Scientist: The starting design is a 74-residue minibinder against an acyl-CoA thioesterase from Amycolatopsis.

The target sequence is MSRFRYHCMMRWSDLDVRGHVSDTSYLRYLGECRMELIQRLLPRYEALDLARGSVVTRQSMTYLRPLGYRAEPIAVETWVTDMKAAVVRFAYLVRDDAYGYLEGEADLVPVDLRYGTPRRLTENERTHFGAYREATDLSLVASTQNGG

The binder starts as GTTEFTATPTATVPPEEVLAVIARFQADASLPVDERREDSNAKRTTTIEEVEIVPDEDGKTAEVRVTLTLTLES

Modelled complex:
């Protein structure tokens, strides 16, 4: 499996006046999930360097279903959908066993802290993020299964 | 439909705060359009189009200007 799963605990302050997880809270959930993945993938020193020296240059969220409070964790899944010399694109799904609640994307750009400019991904970063790249799956396209 | 907003927030900060202020500008850009949360399949995208960083002569501060586009699709 090429997907990382973060078990996200909710709190009342995550909700808006209608009782649903707010945009700001979703952004925080996705960021927490990405940070857990980075800390899992890279040696501690390199993980810290990337966490401190990167910028999300593009962020999108698609709202599938309102998410209300619950005491048990909600799953935040992430994987890599694209990777170039200086950018990694993460996809996200916030879900439980019954529903998807939010799909997300984020483009993460590492930066050189001395100048505030983009830097290339290191070979180690590329190798480890590549392990979470969802394959371009020609067998899935060919099979087009009707099973859900 | 599609709604698009562009903003160019600016701040002068010490060099060590440049990345943090860029992140703050991106987070703050989402606030004016927070009313679409009830729409099924609505999509919000925030994109940094440009970052300009101009240090002062002494290197004690830098002016940071970020051009952002926020797109809401529903």
């Amino acid at each position: 499996m090429s997907r990382f799963r973060y078990h996200c605990m909710m709190r009342w302050s995550d909700l808006d006046v209608r009782g649903h997880v707010s945009d700001t809270s979703y952004l925080r959930y996705l960021g927490e999930c990405r940070m857990e993945l980075i800390q899992r993938l890279l040696p501690r020193y390199e993980a810290l360097d990337l966490a401190r020296g990167s910028v999300v240059t593009r962020q999108s969220m698609t709202y599938l279903r309102p998410l209300g409070y619950r005491a048990e964790p909600i799953a935040v899944e992430t994987w890599v959908t694209d990777m170039k010399a200086a950018v990694v694109r993460f996809a996200y799904l916030v879900r439980d066993d019954a529903y998807g609640y939010l799909e997300g994307e984020a483009d993460l750009v590492p930066v050189d802290l001395r100048y505030g400019t983009p830097r290339r991904l290191t070979e180690n970063e590329r190798t480890h993020f590549g392990a979470y790249r969802e394959a371009t799956d020609l067998s899935l396209v060919a099979s087009t299964q009707n099973g859900g | 439909g599609t709604t698009e907003f562009t903003a160019t927030p600016t701040a002068t900060v010490p060099p060590e705060e440049v990345l943090a202020v860029i992140a703050r500008f991106q987070a703050d850009a989402s606030l004016p359009v927070d009313e679409r949360r009830e729409d099924s399949n609505a999509k919000r995208t925030t994109t940094i189009e440009e970052v300009e960083i101009v240090p002062d002569e002494d290197g004690k501060t830098a002016e940071v200007r970020v051009t952002l586009t926020l797109t809401l699709e529903s």

How does it sit?

Colleague: All structures here are modeled, so every effect on binding is a prediction. The binder's third strand, from Ala42 to Ile48, pairs through backbone hydrogen bonds with the target strand running from Thr57 to Tyr63. Its first helix lies alongside, with Leu19 against the target's Val111 and Gln26 at the target's Val56. In the connecting loop, binder Arg37 and Glu38 form salt bridges with the target's Asp16 and Arg18.

Scientist: The first round changes the binder's leucine 19 to tyrosine and arginine 37 to methionine. What happens?

Colleague: Predicted affinity is about the same, so neither edit is kept. Tyr19 extends from the target's Val111 to Val55 and Leu113 and hydrogen-bonds to the Gly116 backbone. Met37 gives up the Asp16 salt bridge and leans on the target's Tyr63. Gains and losses may cancel.

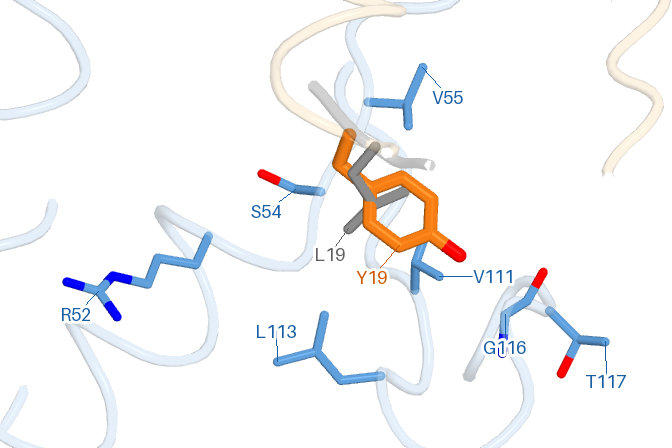
Leucine 19 to tyrosine near the target's Val55, Val111 and Leu113, with the old side chain gray, the new one orange and target residues blue. Throughout, dashed lines are the polar contacts of just the one model drawn; the discussion ignores those that don't recur across predictions.

Scientist: What about lysine 43 to leucine, on the pairing strand?

Colleague: It is predicted to bind worse. Lys43 rests against the target's Thr62, near the similarly charged Arg58. Leucine removes that possible repulsion, but the model finds no reliable placement for the variant. A greasy side chain may suit these polar neighbors poorly.

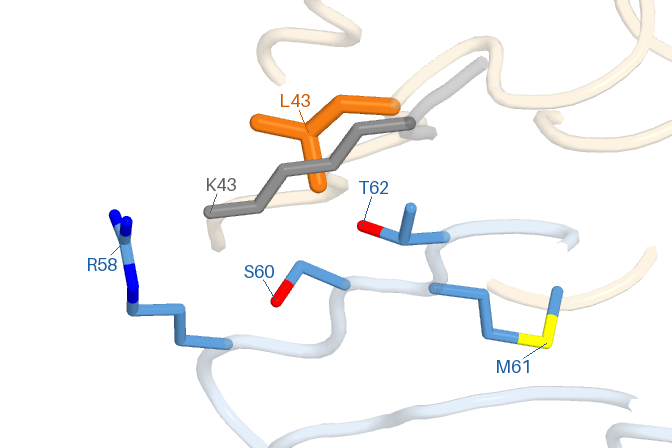
Lysine 43 to leucine beside the target's Arg58, Ser60 and Thr62.

Scientist: And lysine 43 to asparagine?

Colleague: That variant is also less likely to bind, by the model. Asparagine is polar, yet the binding arrangement is again uncertain, so greasiness can't be the whole explanation. Lys43 stays.

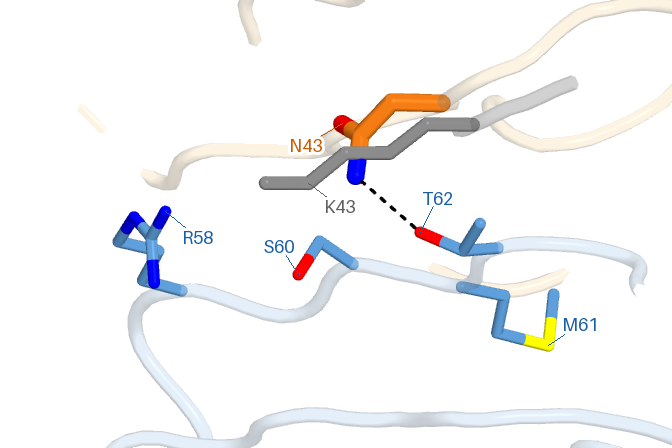
Lysine 43 to asparagine near the target's Arg58, Ser60 and Thr62.

Scientist: Next come leucine 19 to isoleucine, alanine 27 to tryptophan and serine 30 to valine, all in the first helix.

Colleague: Together they are expected to enhance affinity, and this becomes the working design. Ile19 keeps the target's Val111 and adds Val55. Trp27 reaches the target's Thr24, where alanine made no lasting contact, and Val30 settles against the target's Leu27, which serine only grazed. Fuller nonpolar contact along the helix is the likely reason, though no single edit can take the credit.

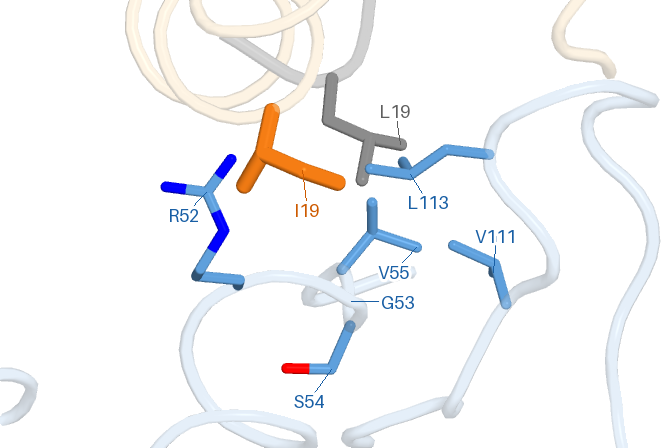
Leucine 19 to isoleucine among the target's Val55, Val111 and Leu113.

Scientist: Now isoleucine 22 to tyrosine, serine 40 to valine and lysine 43 to isoleucine?

Colleague: The combination is predicted to bind far worse. In the working design, Ile22 meets the target's Val55, Ser40 brushes its Tyr63, and Lys43 lies against its Ser60. The variant has no dependable position on the target. Tyrosine might crowd Val55, but the edits can't be separated.

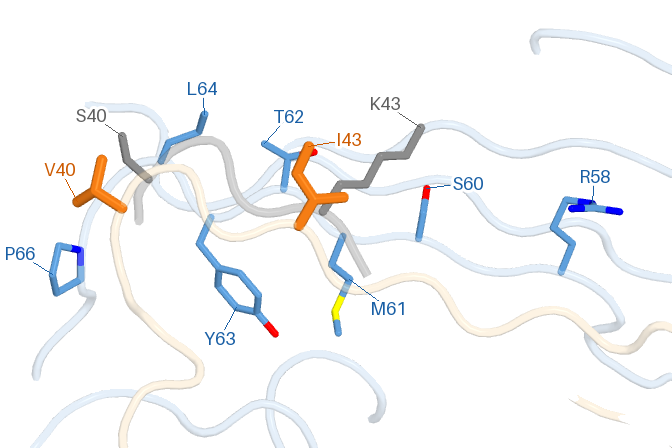
Lysine 43 to isoleucine and serine 40 to valine along the target's Ser60, Thr62 and Tyr63.

Scientist: How does glutamine 26 to methionine fare?

Colleague: It is predicted to stabilize the complex, and it joins the working design. Glutamine hydrogen-bonded to the backbone of the target's Val56, whereas methionine lies against Val56 and Arg58. A flexible nonpolar chain may fit this strand surface well enough to outweigh the lost bond.

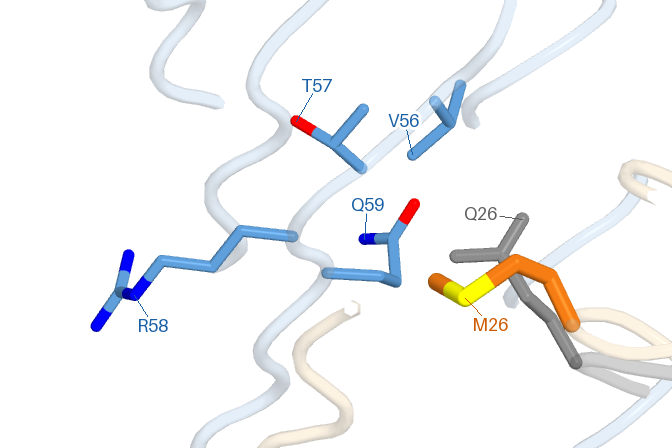
Glutamine 26 to methionine beside the target's Val56 and Arg58.

Scientist: And asparagine 41 to threonine, in the loop just before the pairing strand?

Colleague: The model makes this more likely to bind, so it is carried forward. Asn41 only skimmed the target's Thr62, Tyr63 and Leu64, and Thr41 only skims Tyr63. Those contacts don't explain the gain.

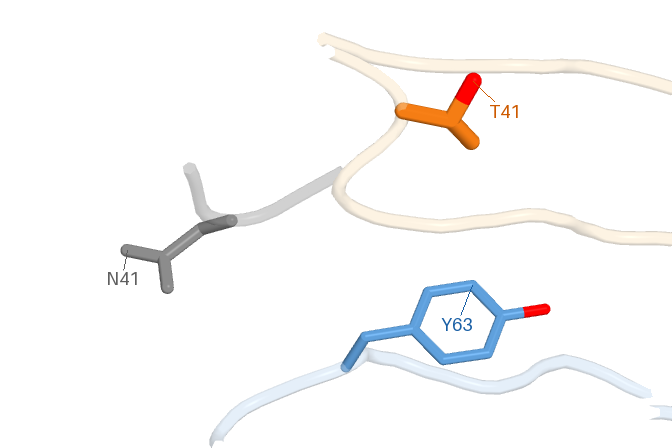
Asparagine 41 to threonine near the target's Tyr63, with the old binder laid onto the new pose.

Scientist: This round has isoleucine 22 to methionine, arginine 37 to histidine and isoleucine 48 to threonine.

Colleague: A large drop in affinity is expected. Beforehand, Ile22 contacts the target's Val55, Arg37 lightly touches its Arg18 and Val21, and Ile48 both pairs with and rests against its Thr57. Afterward, the model can't place the binder with confidence. Either isoleucine could matter, but this round can't assign the loss.

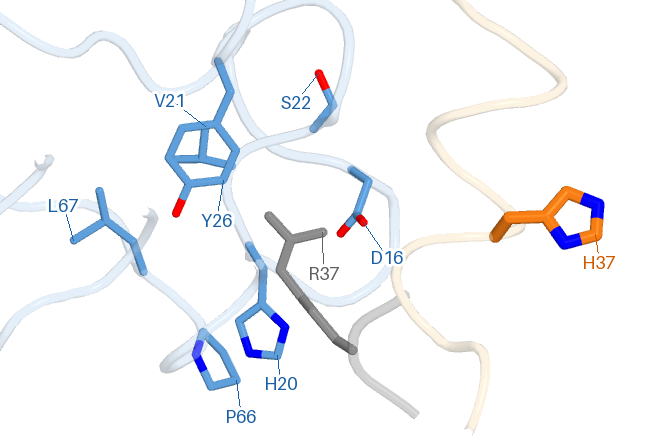
Arginine 37 to histidine near the target's Asp16, Val21 and Ser22, with the variant laid onto the earlier design's pose.

Scientist: What does threonine 47 to glutamine do?

Colleague: It leaves predicted binding essentially unchanged. This strand threonine hardly reaches the target's Thr57 and Arg58. The longer glutamine does lie against Arg58, apparently to little benefit, and Thr47 stays.

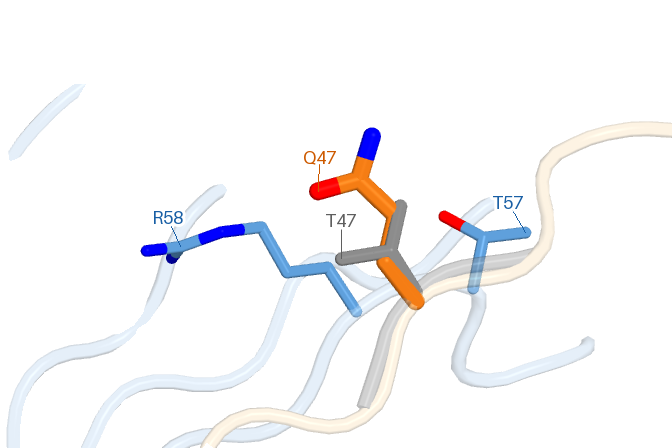
Threonine 47 to glutamine beside the target's Thr57 and Arg58.

Scientist: Then alanine 42 to lysine with arginine 44 to methionine, on the same strand?

Colleague: The pair is predicted to bind better, and both enter the working design. Backbone bonds survive from position 42 to the target's Tyr63 and from position 44 to its Met61. Met44 still lies against Tyr63 but loses arginine's salt bridge to Asp23 and its side contact with Met61. Elsewhere, binder Met26 leaves the target's Val56, and Trp27 leaves its Leu27. These are losses, so they don't account for the improvement, though methionine may suit an aromatic neighbor.

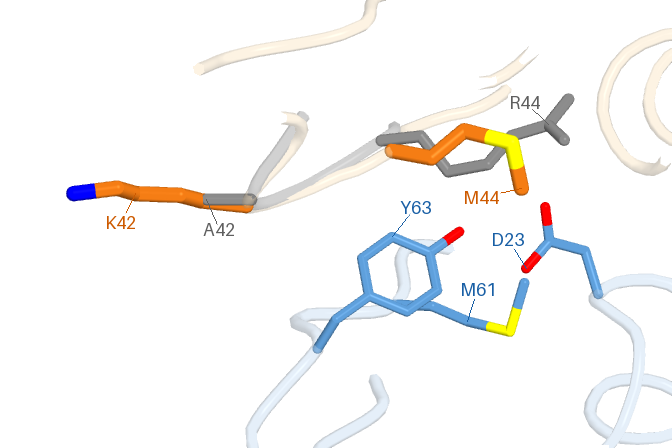
Arginine 44 to methionine and alanine 42 to lysine near the target's Asp23, Met61 and Tyr63.

Scientist: How about leucine 31 to alanine together with isoleucine 48 to threonine?

Colleague: That is expected to reduce affinity. Ala31 in the helix loses most of leucine's contact with the target's Thr24. Thr48 keeps its pairing and contact with the target's Thr57 and adds a hydrogen bond to that backbone, while binder Trp27 picks up the target's Arg28. Both edits remove nonpolar surface, and either could be responsible.

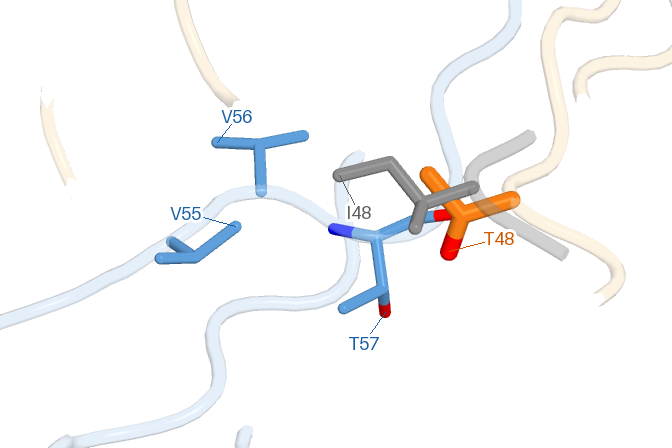
Isoleucine 48 to threonine by the target's Val55, Val56 and Thr57.

Scientist: Next, aspartate 34 to glutamate and threonine 45 to isoleucine.

Colleague: Affinity is expected to hold about steady, and the working design stands. Like aspartate, Glu34 hydrogen-bonds to the backbone of the target's Asp23 and Thr24 and to the Thr24 side chain, despite sharing Asp23's charge. Ile45 covers the target's Arg58 and Ser60 as threonine did. Binder Thr41 moves closer to the target's Tyr63, but otherwise the same contacts are made by different side chains.

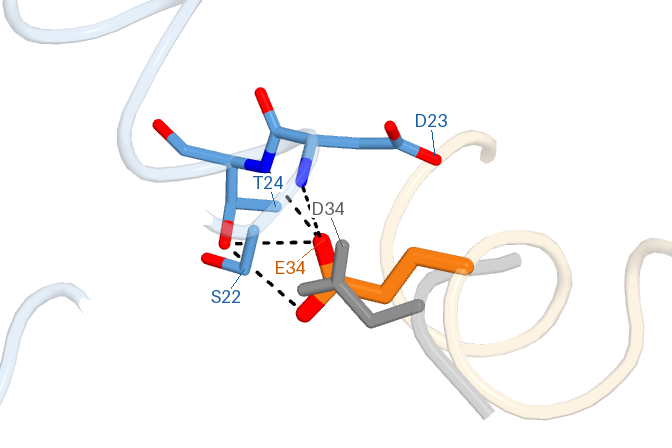
Aspartate 34 to glutamate at the target's Ser22, Asp23 and Thr24.

Scientist: And threonine 47 to isoleucine with isoleucine 48 to threonine?

Colleague: By the model, this is much less likely to bind. The swap shifts the nonpolar side chain from position 48, against the target's Thr57, to a position that scarcely met the target, and no trustworthy arrangement emerges. Every variant with Thr48 so far has fared worse, though always alongside other edits.

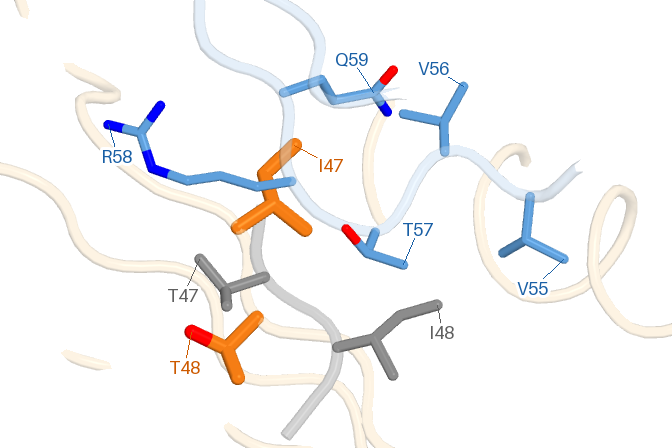
Isoleucine 48 to threonine and threonine 47 to isoleucine near the target's Thr57 and Arg58, with the variant laid onto the earlier design's pose.

Scientist: What about leucine 31 to alanine by itself?

Colleague: No real change in binding is predicted, and Leu31 stays. Contact with the target's Thr24 dwindles as before, so it seems dispensable. That points to Thr48 as the likelier cause of the loss when those edits came together.

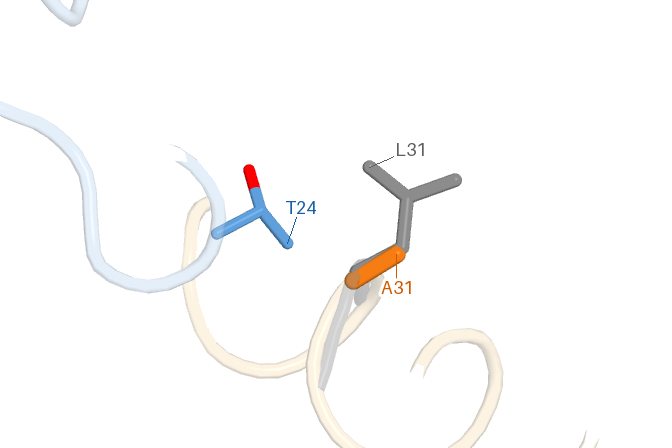
Leucine 31 to alanine next to the target's Thr24.

Scientist: Now valine 30 to alanine and arginine 37 to glutamate?

Colleague: They are predicted to destabilize the complex. Val30 nestles against the target's Asp23, Thr24 and Leu27, a patch alanine can hardly reach. Arg37 by now forms a salt bridge with Asp23 and leans on the target's Tyr63, while Glu37 holds no lasting contact. Binder Met44 also loses Tyr63, although Met26 regains the target's Val56. Lost packing and reversed charge are both plausible causes.

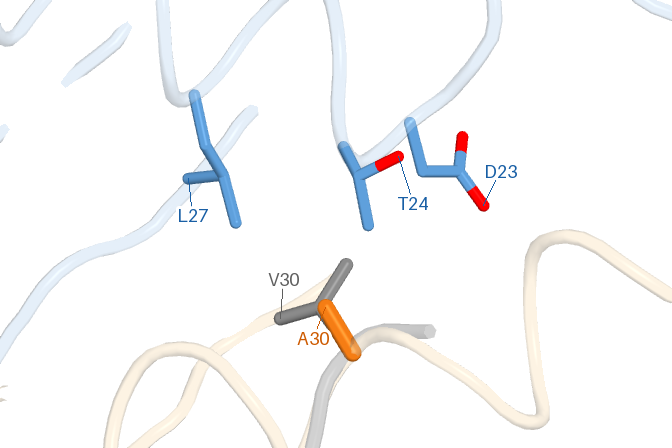
Valine 30 to alanine facing the target's Asp23, Thr24 and Leu27.

Scientist: How does lysine 43 to asparagine do in the current working design?

Colleague: This time it is predicted to bind about equally well, and it isn't adopted. Asn43 removes the positive charge near the target's Arg58 and hydrogen-bonds to Ser60, Thr62 and the Met61 backbone. Binder Trp27, Arg37 and Thr41 gain contacts too, without net benefit. Since the same edit hurt the starting design, its effect seems to depend on the surrounding interface.

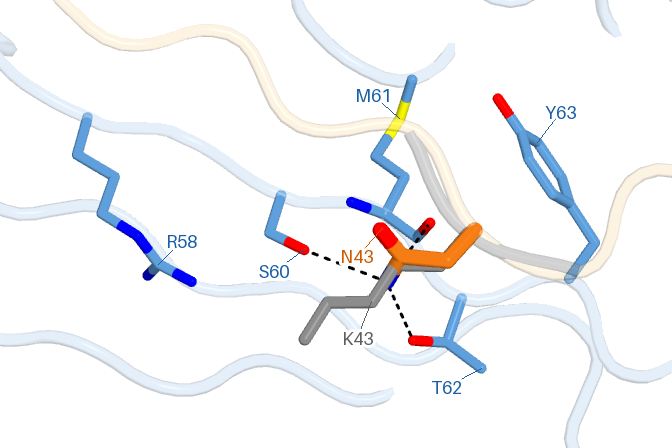
Lysine 43 to asparagine alongside the target's Ser60, Met61 and Thr62.

Scientist: And lysine 43 to arginine?

Colleague: The expected effect on affinity is negligible, so lysine remains. Arg43 reaches the target's Glu105 for a salt bridge but still sits near the positive Arg58, which may offset it. Binder Trp27 again picks up the target's Arg28.

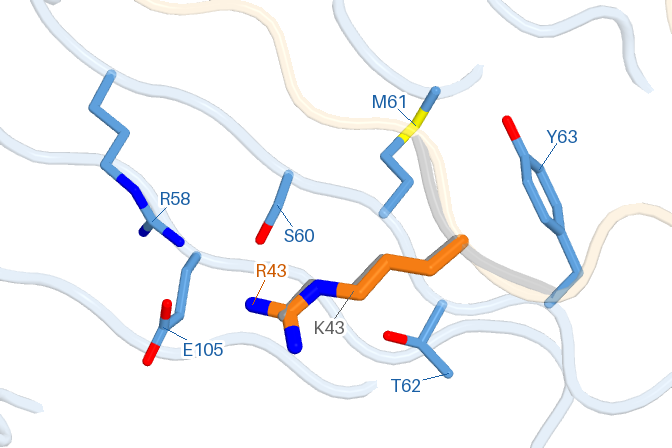
Lysine 43 to arginine near the target's Arg58 and Glu105.

Scientist: What happens with isoleucine 19 to asparagine?

Colleague: It is predicted to destabilize the complex severely. Ile19 sits among the target's Gly53, Val55, Val111 and Leu113. Asparagine keeps only Val55 and adds a hydrogen bond to the target's Arg52 backbone. This patch appears to need a substantial hydrophobic group, which leucine, isoleucine and tyrosine's ring all supply.

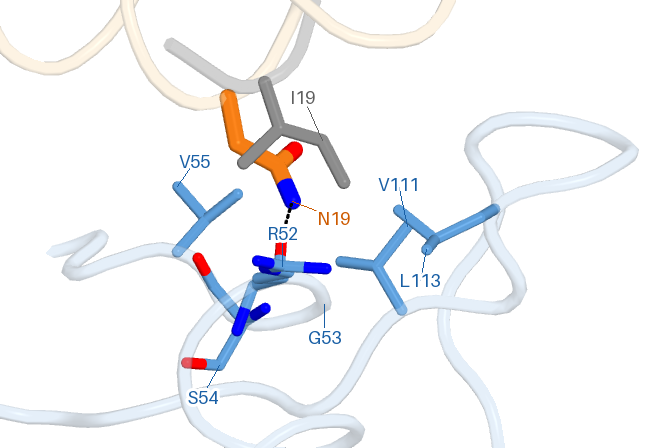
Isoleucine 19 to asparagine among the target's Arg52, Val55, Val111 and Leu113.

Scientist: And threonine 47 to isoleucine alone?

Colleague: The model finds it about as likely to bind, so it isn't kept. Ile47 gains contact with the target's Arg58 as binder Thr45 loses it, and Thr41 closes on the target's Tyr63. With this edit tolerated, the large loss from the earlier swap probably involves Thr48.

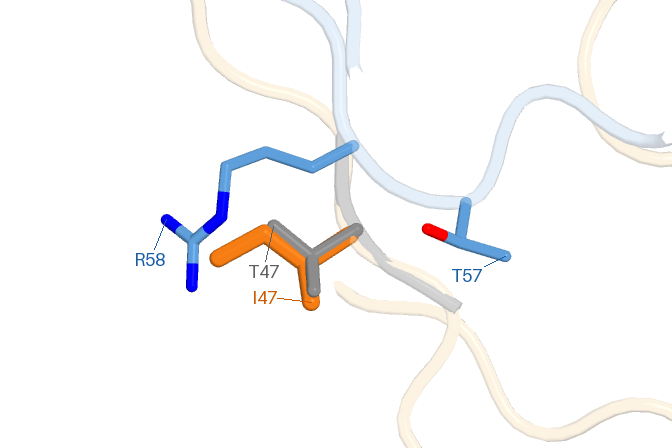
Threonine 47 to isoleucine beside the target's Thr57 and Arg58.

Scientist: Which design comes out best overall?

Colleague: The working design with Ile19, Met26, Trp27, Val30, Thr41, Lys42 and Met44. It is predicted to bind far better than the start, and its interface is modeled with confidence.

Its sequence is GTTEFTATPTATVPPEEVIAVIARFMWDAVLPVDERREDSTKKMTTTIEEVEIVPDEDGKTAEVRVTLTLTLES

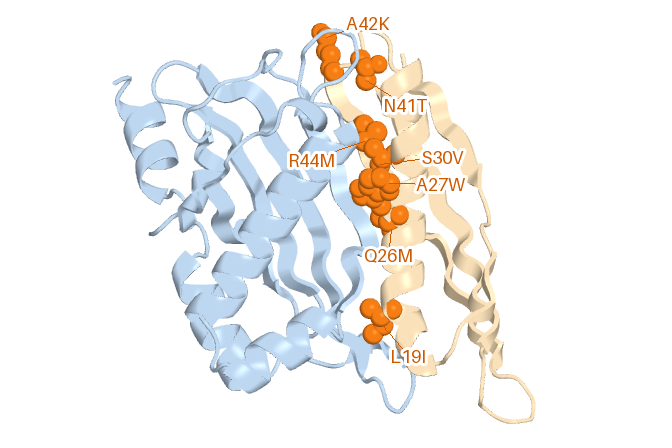
The final complex, with the target pale blue, the binder pale orange and side chains that differ from the start as orange spheres.

Scientist: So what does this target want from a binder?

Colleague: The predictions favor a strand paired with the target's edge from Thr57 to Tyr63, through binder positions 42, 44, 46 and 48, with a nonpolar helix face beside it. The clearest side-chain need is a hydrophobic residue such as isoleucine at 19, facing the target's Val55, Val111 and Leu113. Ile48 against the target's Thr57 and Ile22 against its Val55 look worth keeping, though neither was changed alone.

Around the target's Asp23, Thr24 and Leu27, the favored design offers Trp27 and Val30, a hydrogen-bonding acid at 34, and Arg37 to pair with Asp23. Binder Asp39 bridges to the target's Arg18, and Met44 lies against its Tyr63. Met26 and Thr41 each help in the model, although the final contacts don't show why. Positions 31 and 47 are forgiving.

The predictions argue against a small polar residue at 19, threonine at 48, and shrinking 30 while making 37 acidic. At 43, polar or positive side chains are tolerated in the final design, whereas nonpolar ones appeared only in earlier variants predicted to bind worse. An added hydrogen bond or salt bridge is not enough to expect a gain here, especially if it costs hydrophobic contact.